Designing a minibinder against a rubrerythrin diiron-binding domain-containing protein

Target, from a candidate division WOR-3 bacterium: MTTDSEILAGLRDAILTEHTGSSFYTIAAENTEDPKGREVFRMLAAEEDLHQRYLKKQYALIAGGRDPDPLAVSDTAALLEGDSPVFSTGIRDRIADAHREMTVLSVGLQLELNTISRYRELAERAGRPGLREFYDQLRTWEEGHARALERQSRLLREAYWDAAGFAPF

Starting binder, 80 residues: SMTYYELALAILAQMRAAGTATEETIVEVVSLFAYIAGKRGGDDRAARLLKEYIRANPTDDEAKDEILRRADELYERGRR

Here is the predicted structure of the unmutated complex.
């Protein structure tokens, strides 16, 4: 059985995780010359900041002895869902300089996978149905981010290997 | 508003907690932030603090030397 103290500790950890993600994507946007990539990373930073706000609200409710508030997960169509590219097609013309973009995608993907794993853990230990659903919704949101980053990384890696020979990293 | 050093440390801490703080992932994070520090006009403080983190990290000495060498190279590349 999960105590309120354990629930609040989990929420604090989740808030820090989302802040780290938002900060990373903000810096990624600042250091990406590709205009599509900049726009996508800015959107990801904004979504991570929104997750922080939802988590802080849940923290305040539970700390105040109130029930968790279900996330009103909308129909927000993430630009990264499905086959959405992260970078413009023009990045392939700069493939010899794409190693920074590949590194940003790799780090971003690891952060998303760790966040997904963390939300799965938190949902299992939530102790309250509303909080479990809230974490499951955030996890699903982050899974969309991970799929898009993974796909883009694969596409760039294949193009880079074709242009540069074998495994440039 | 995290500094580049604080952000790099937060990322590495998350990877360590997830069991994914390998030599390769540490190199990726250090490489990215060393390059950014160079690109922003030679942010020597951020680059120095990242190297101090690498020196303190419990990995073998040969791997540390290679990571530090790569960080210097990427810092100088970013300054270009």
């Amino acid at each position: 059985m999960t105590t309120d103290s354990e629930i609040l500790a989990g929420l604090r950890d989740a808030i820090l995780t989302e802040h780290t993600g938002s900060s990373f994507y903000t810096i990624a946007a600042e250091n990406t010359e590709d205009p599509k990539g900049r726009e996508v990373f800015r959107m990801l930073a904004a979504e991570e900041d929104l997750h922080q706000r939802y988590l802080k609200k849940q923290y305040a409710l539970i700390a105040g002895g109130r029930d968790p508030d279900p996330l009103a997960v909308s129909d927000t169509a993430a630009l990264l869902e499905g086959d959405s590219p992260v970078f413009s097609t023009g990045i392939r013309d700069r493939i010899a300089d794409a190693h920074r973009e590949m590194t940003v995608l790799s780090v971003g993907l690891q952060l998303e996978l760790n966040t997904i794993s963390r939300y799965r853990e938190l949902a299992e230990r939530a102790g309250r149905p509303g909080l479990r659903e809230f974490y499951d919704q955030l996890r699903t949101w982050e899974e969309g981010h991970a799929r898009a980053l993974e796909r883009q990384s694969r596409l760039l890696r294949e193009a880079y290997w074709d242009a540069a020979g074998f495994a440039p990293f | 508003s995290m500094t580049y050093y604080e952000l790099a440390l937060a990322i590495l801490a998350q990877m360590r907690a997830a069991g994914t703080a390998t030599e390769e992932t540490i190199v990726e994070v250090v490489s990215l932030f060393a390059y950014i520090a160079g690109k922003r006009g030679g942010d020597d403080r951020a680059a120095r603090l990242l190297k101090e983190y690498i020196r303190a990290n419990p990995t073998d000495d040969e791997a540390k030397d290679e990571i530090l060498r790569r960080a210097d190279e990427l810092y100088e590349r970013g300054r270009r």

The target site is helical, with hydrophobic F24, I27, V104, V107 and L111 among polar residues such as T20, R100, S106, Q110 and N114. The binder meets it mainly through helices 1 and 2. All structures and binding effects here are model predictions, not experimental findings. Each candidate makes replacements in the parent sequence, the best binder so far, and is compared with it.

1. What follows from A to N at position 10 in helix 1, with I to S at position 36 in helix 2? Result: Computed binding is about unchanged, and the parent stays. N10 loses alanine's marginal contact with target T20, while position 36 moves from target N31 to H99. The binder shifts, gaining contacts through Y4 and losing others, which may balance out.

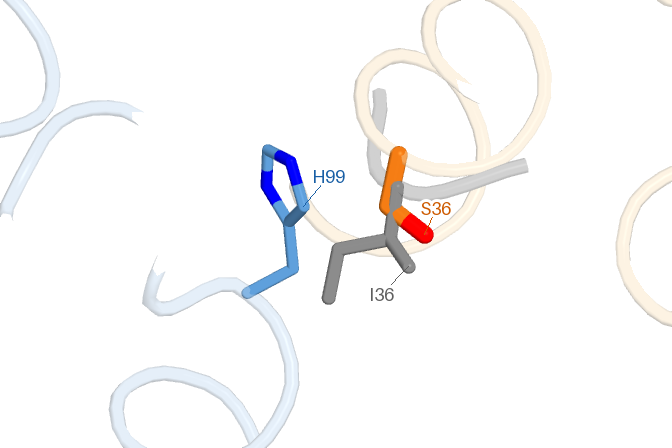
I to S at position 36 near target H99, with the old binder laid onto the new pose (old side chain gray, new orange, target blue). Each close-up shows one of several predicted models, with close polar atoms joined by dashes; some don't hold up in repeat predictions, and the text doesn't count them.

2. How does A to R at position 10 fare alone? Result: Predicted binding holds level, so the parent is kept. Arginine finds no steady partner, and the pose again shifts, with binder Y4 gaining contacts as A18 and L32 lose some. Position 10 appears to contribute little directly.

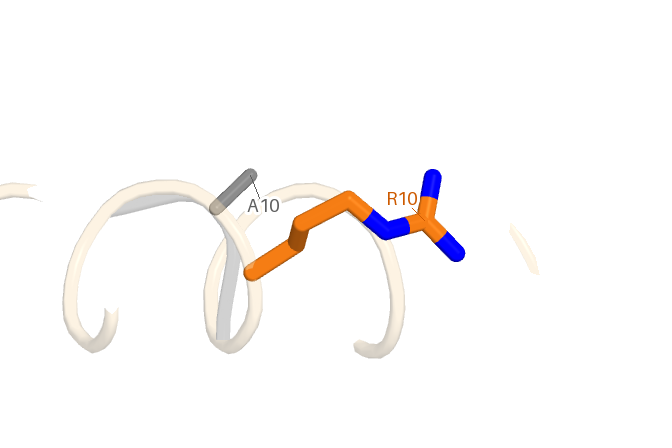
A to R at position 10, with the old binder laid onto the new pose and no target residue close enough to draw.

3. What about E to Y at position 28 with L to W at position 32, both in helix 2? Result: The calculation strongly disfavors the pair, which is dropped. In the parent, E28 hydrogen-bonds to target S106, and L32 rests against target F24, T103 and V104. The aromatic rings may crowd this surface, but the candidate cannot be placed reliably, and neither replacement can be singled out.

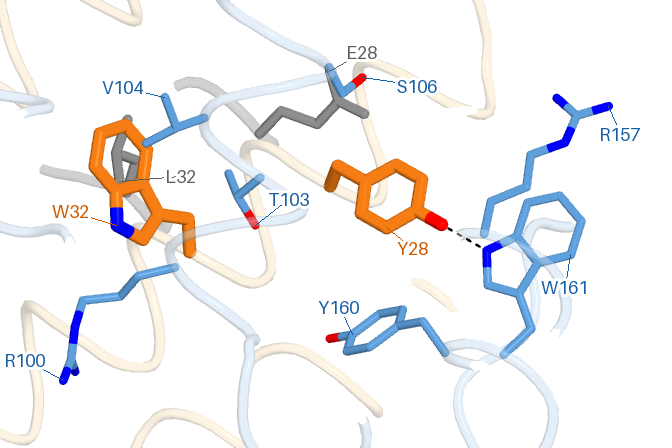
E to Y at position 28 and L to W at position 32, with target residues including T103, V104 and S106.

4. How does the binder respond to L to A at position 32 and K to F at position 39 in helix 2? Result: Computed binding goes down, and the parent remains. K39 only grazes target N31 and E33, so losing leucine's hydrophobic bulk is a plausible cause. With paired replacements and an uncertain pose, that is only an inference.

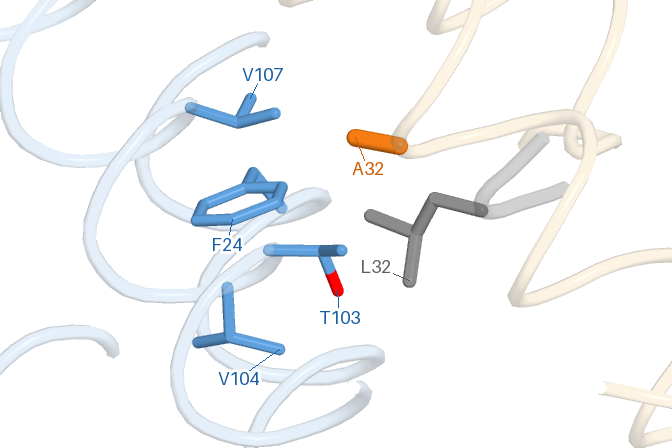
L to A at position 32, with target F24, T103, V104 and V107.

5. What does L to K at position 32 do by itself? Result: It is predicted to diminish binding greatly and is discarded. No dependable pose emerges. Lysine would bring a charge to the nonpolar patch around target F24 and V104, where shedding its surrounding water is probably costly.

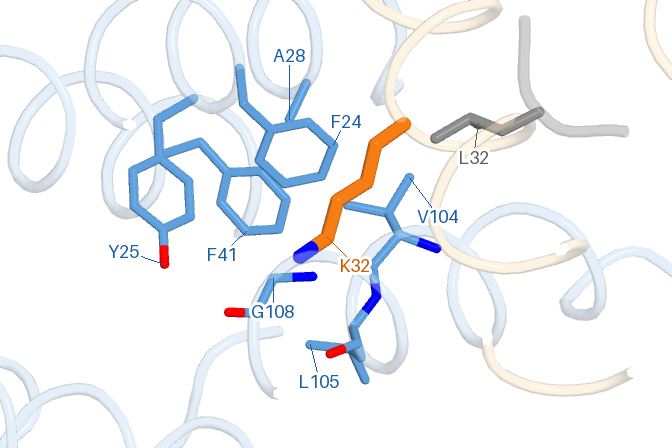
L to K at position 32, laid onto the parent's pose, with target residues including F24 and V104.

6. What is the effect of L to E at position 74, in helix 4? Result: Computed binding goes up sharply, and this candidate becomes the parent. Neither side chain touches the target steadily here, so direct contacts do not explain the gain. Elsewhere, binder Q14 gains a hydrogen bond to target N114, and binder T20 settles against target Q110 and N114.

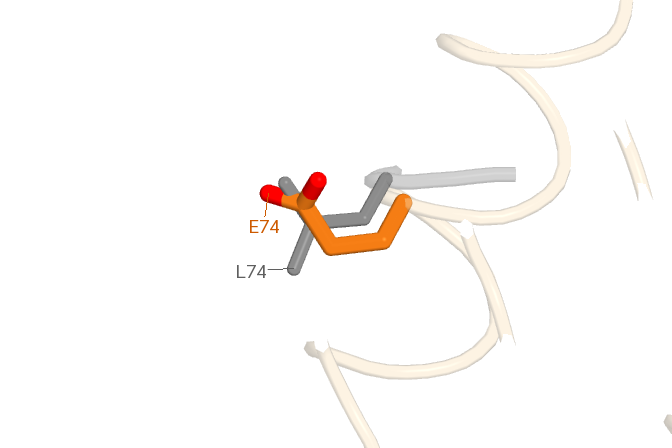
L to E at position 74, with no target residue close enough to draw.

7. How do P to V at loop position 58 and R to A at position 77 in helix 4 fare together? Result: The candidate is a better predicted binder, and both replacements carry forward. Position 58 has no steady target contact before or after, while A77 now brushes target R100. Removing a positive charge near that arginine may help, though neither replacement is tested alone.

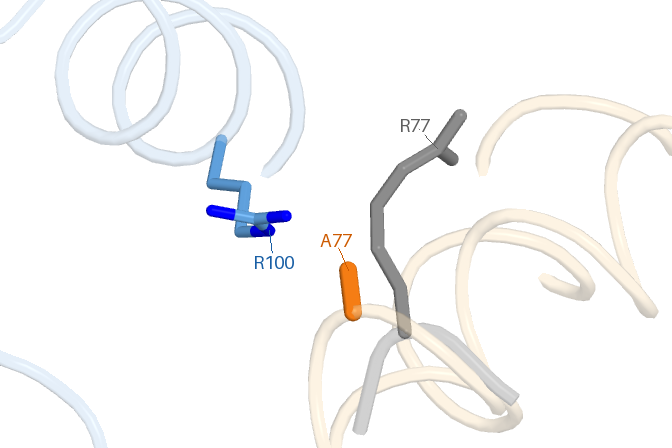
R to A at position 77, with target R100.

8. What happens with I to L at position 11 in helix 1 and A to P at position 77? Result: Computed binding falls steeply, and neither is kept. L11 retains isoleucine's contacts with target F24 and L111 and adds target T20, while P77 loses the light touch on R100. Proline may disrupt helix 4, but a poorer fit for leucine cannot be excluded.

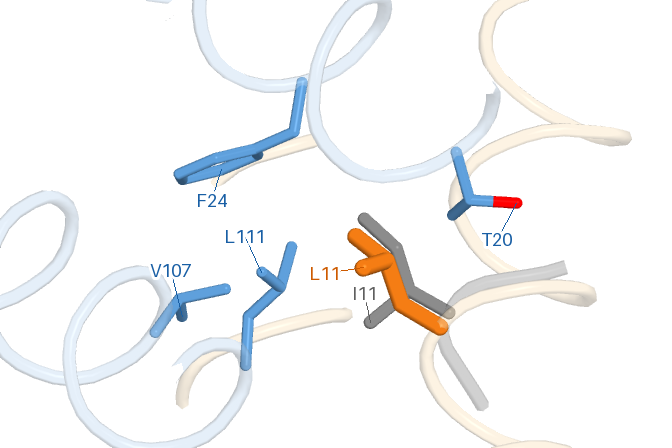
I to L at position 11, with target T20, F24, V107 and L111.

9. What comes of E to D at position 28 with A to E at position 77? Result: The calculation shows no clear preference, so the parent stands. The shorter D28 still lies against target T103 and hydrogen-bonds to S106. E77, like alanine, only skims target R100 despite its opposite charge.

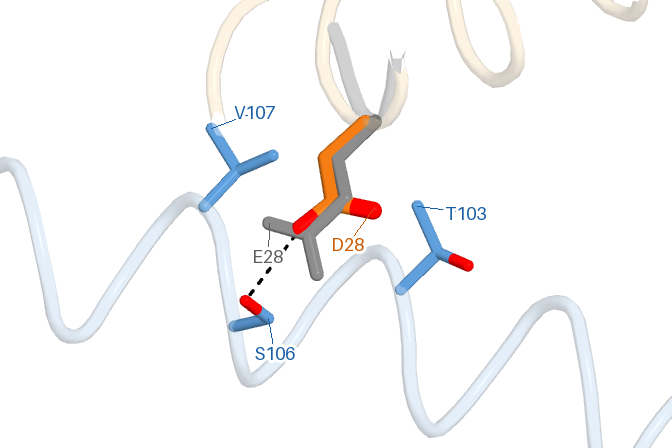
E to D at position 28, with target T103, S106 and V107.

10. How does E to L at position 74, restoring the starting residue, compare? Result: This is a far poorer predicted binder, and E74 stays. In the current parent, E74 forms a salt bridge with target R100, whereas leucine makes no steady contact. Binder T20 also loses its contact with target Q110, and binder E28 with target T103.

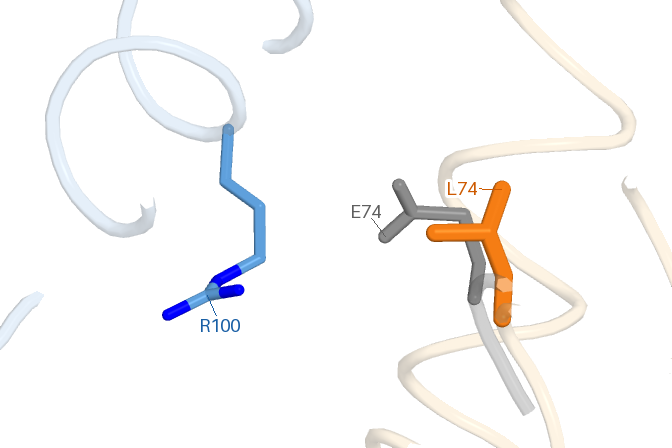
E to L at position 74, with target R100.

11. What does T to Y at position 20, in the binder's loop after helix 1, do? Result: It is disfavored by the calculation and left behind. Threonine sits against target Q110 and hydrogen-bonds to N114; tyrosine loses that bond and scarcely reaches Q110. A small polar side chain seems to fit this edge better than a large ring.

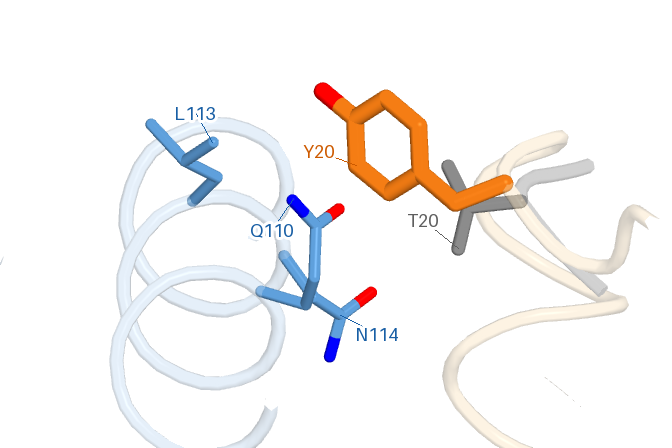
T to Y at binder position 20, with target Q110, L113 and N114.

12. What about E to Q at position 74? Result: Computed binding scarcely moves, and the parent is retained. Neutral glutamine gives up the salt bridge and only brushes target R100. The bridge therefore seems dispensable, and leucine's penalty may instead reflect placing a hydrophobic side chain where a polar one suits.

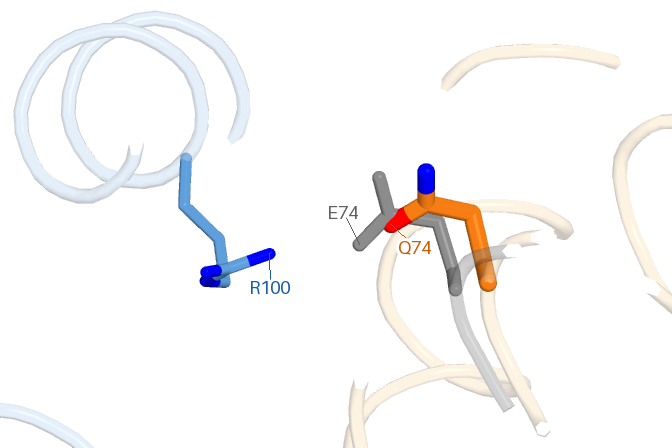
E to Q at position 74, with target R100.

13. What follows from E to H at position 28 and F to A at position 33 in helix 2? Result: The pair is predicted to diminish binding and is not adopted. H28 preserves the contacts with target T103 and S106. A33 loses phenylalanine's slight contact with target F24 and I27, and binder L32 slips from F24 toward V107. F33 may support the hydrophobic packing, though its role is not isolated.

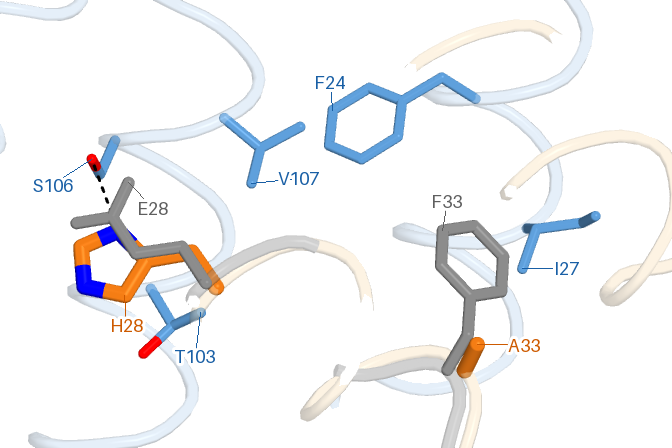
E to H at position 28 and F to A at position 33, with target F24, I27, T103, S106 and V107.

14. How does I to Q at position 11 fare? Result: Computed binding goes down markedly, so I11 stays. Glutamine still touches target L111 and gains a hydrogen bond to the backbone of V107, but loses F24. That bond apparently cannot repay the cost of putting a polar amide in a hydrophobic patch.

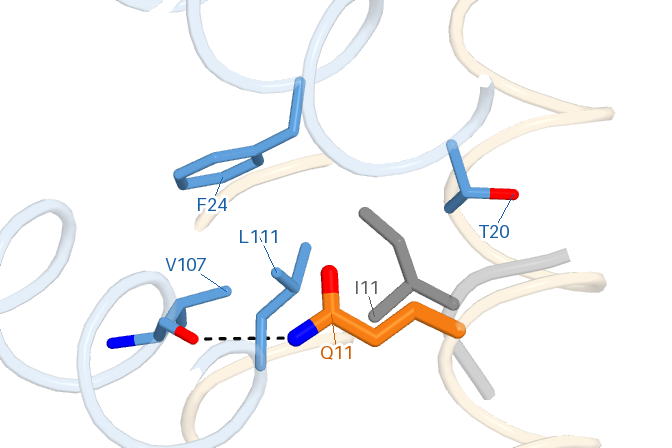
I to Q at position 11, with target T20, F24, V107 and L111.

15. What is the effect of E to N at position 28 with A to L at position 46 in helix 3? Result: The pair is predicted to boost binding and becomes the parent. N28 stays against target T103 but loses the S106 hydrogen bond, and position 46 makes no steady target contact either way. Binder T25 gains contact with target Q110, while binder R40 loses a salt bridge to target E30. These contacts do not clearly explain the gain or say which replacement provides it.

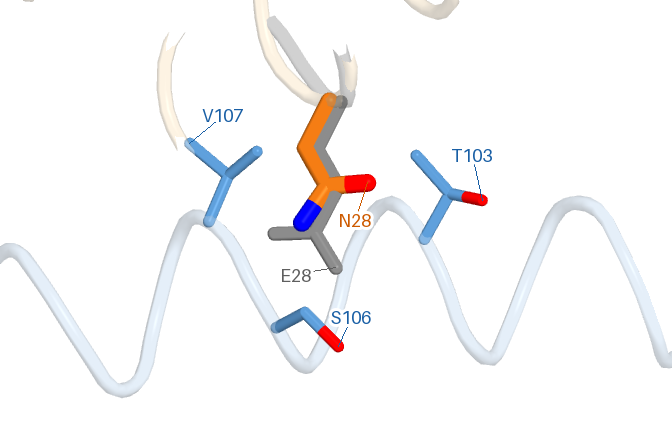
E to N at position 28, with target T103, S106 and V107.

16. What does Y to F at position 35, in helix 2, do? Result: Predicted binding is essentially the same, and Y35 is kept. Both rings lie against target R100, suggesting that the aromatic face matters more than the hydroxyl.

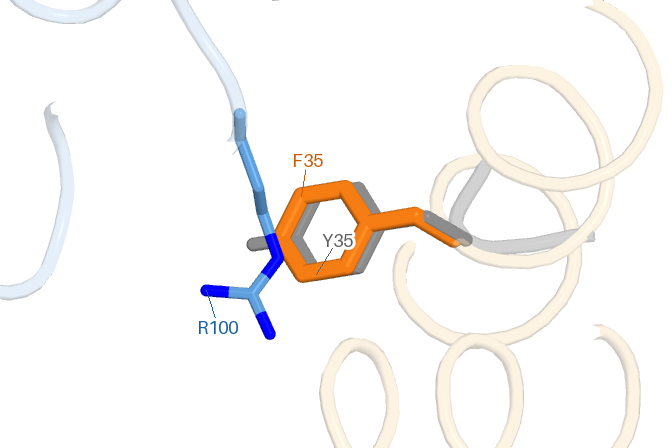
Y to F at position 35, with target R100.

The best design is candidate 15, a far better predicted binder than the start, with a confidently modelled interface. It carries E to N at position 28, A to L at 46, P to V at 58, L to E at 74 and R to A at 77.

Final binder: SMTYYELALAILAQMRAAGTATEETIVNVVSLFAYIAGKRGGDDRLARLLKEYIRANVTDDEAKDEILRRADEEYEAGRR

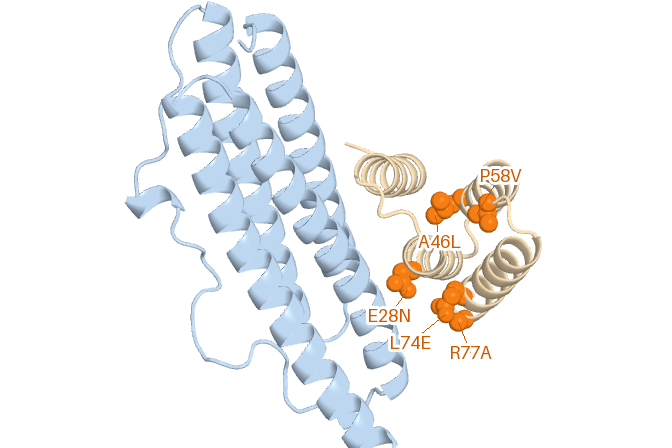
The final complex, with the target pale blue, the binder pale orange and side chains that differ from the start as orange spheres.

For this target, the predictions favor a hydrophobic center, with binder L7, I11, V29 and L32 covering target F24, I27, V104, V107 and L111. At the edge, they favor small, polar binder T20, which joins Q14 in hydrogen-bonding to target N114. Near target R100, either Y or F suits binder position 35, and polar E or Q suits position 74. Binder position 28 accepts E, D or N in the combinations tried.

The calculations argue against glutamine at binder position 11, lysine at 32, tyrosine at 20 and leucine at 74. Tryptophan or alanine at 32, alanine at 33 and proline at 77 also warrant caution, although each is disfavored only as part of a pair.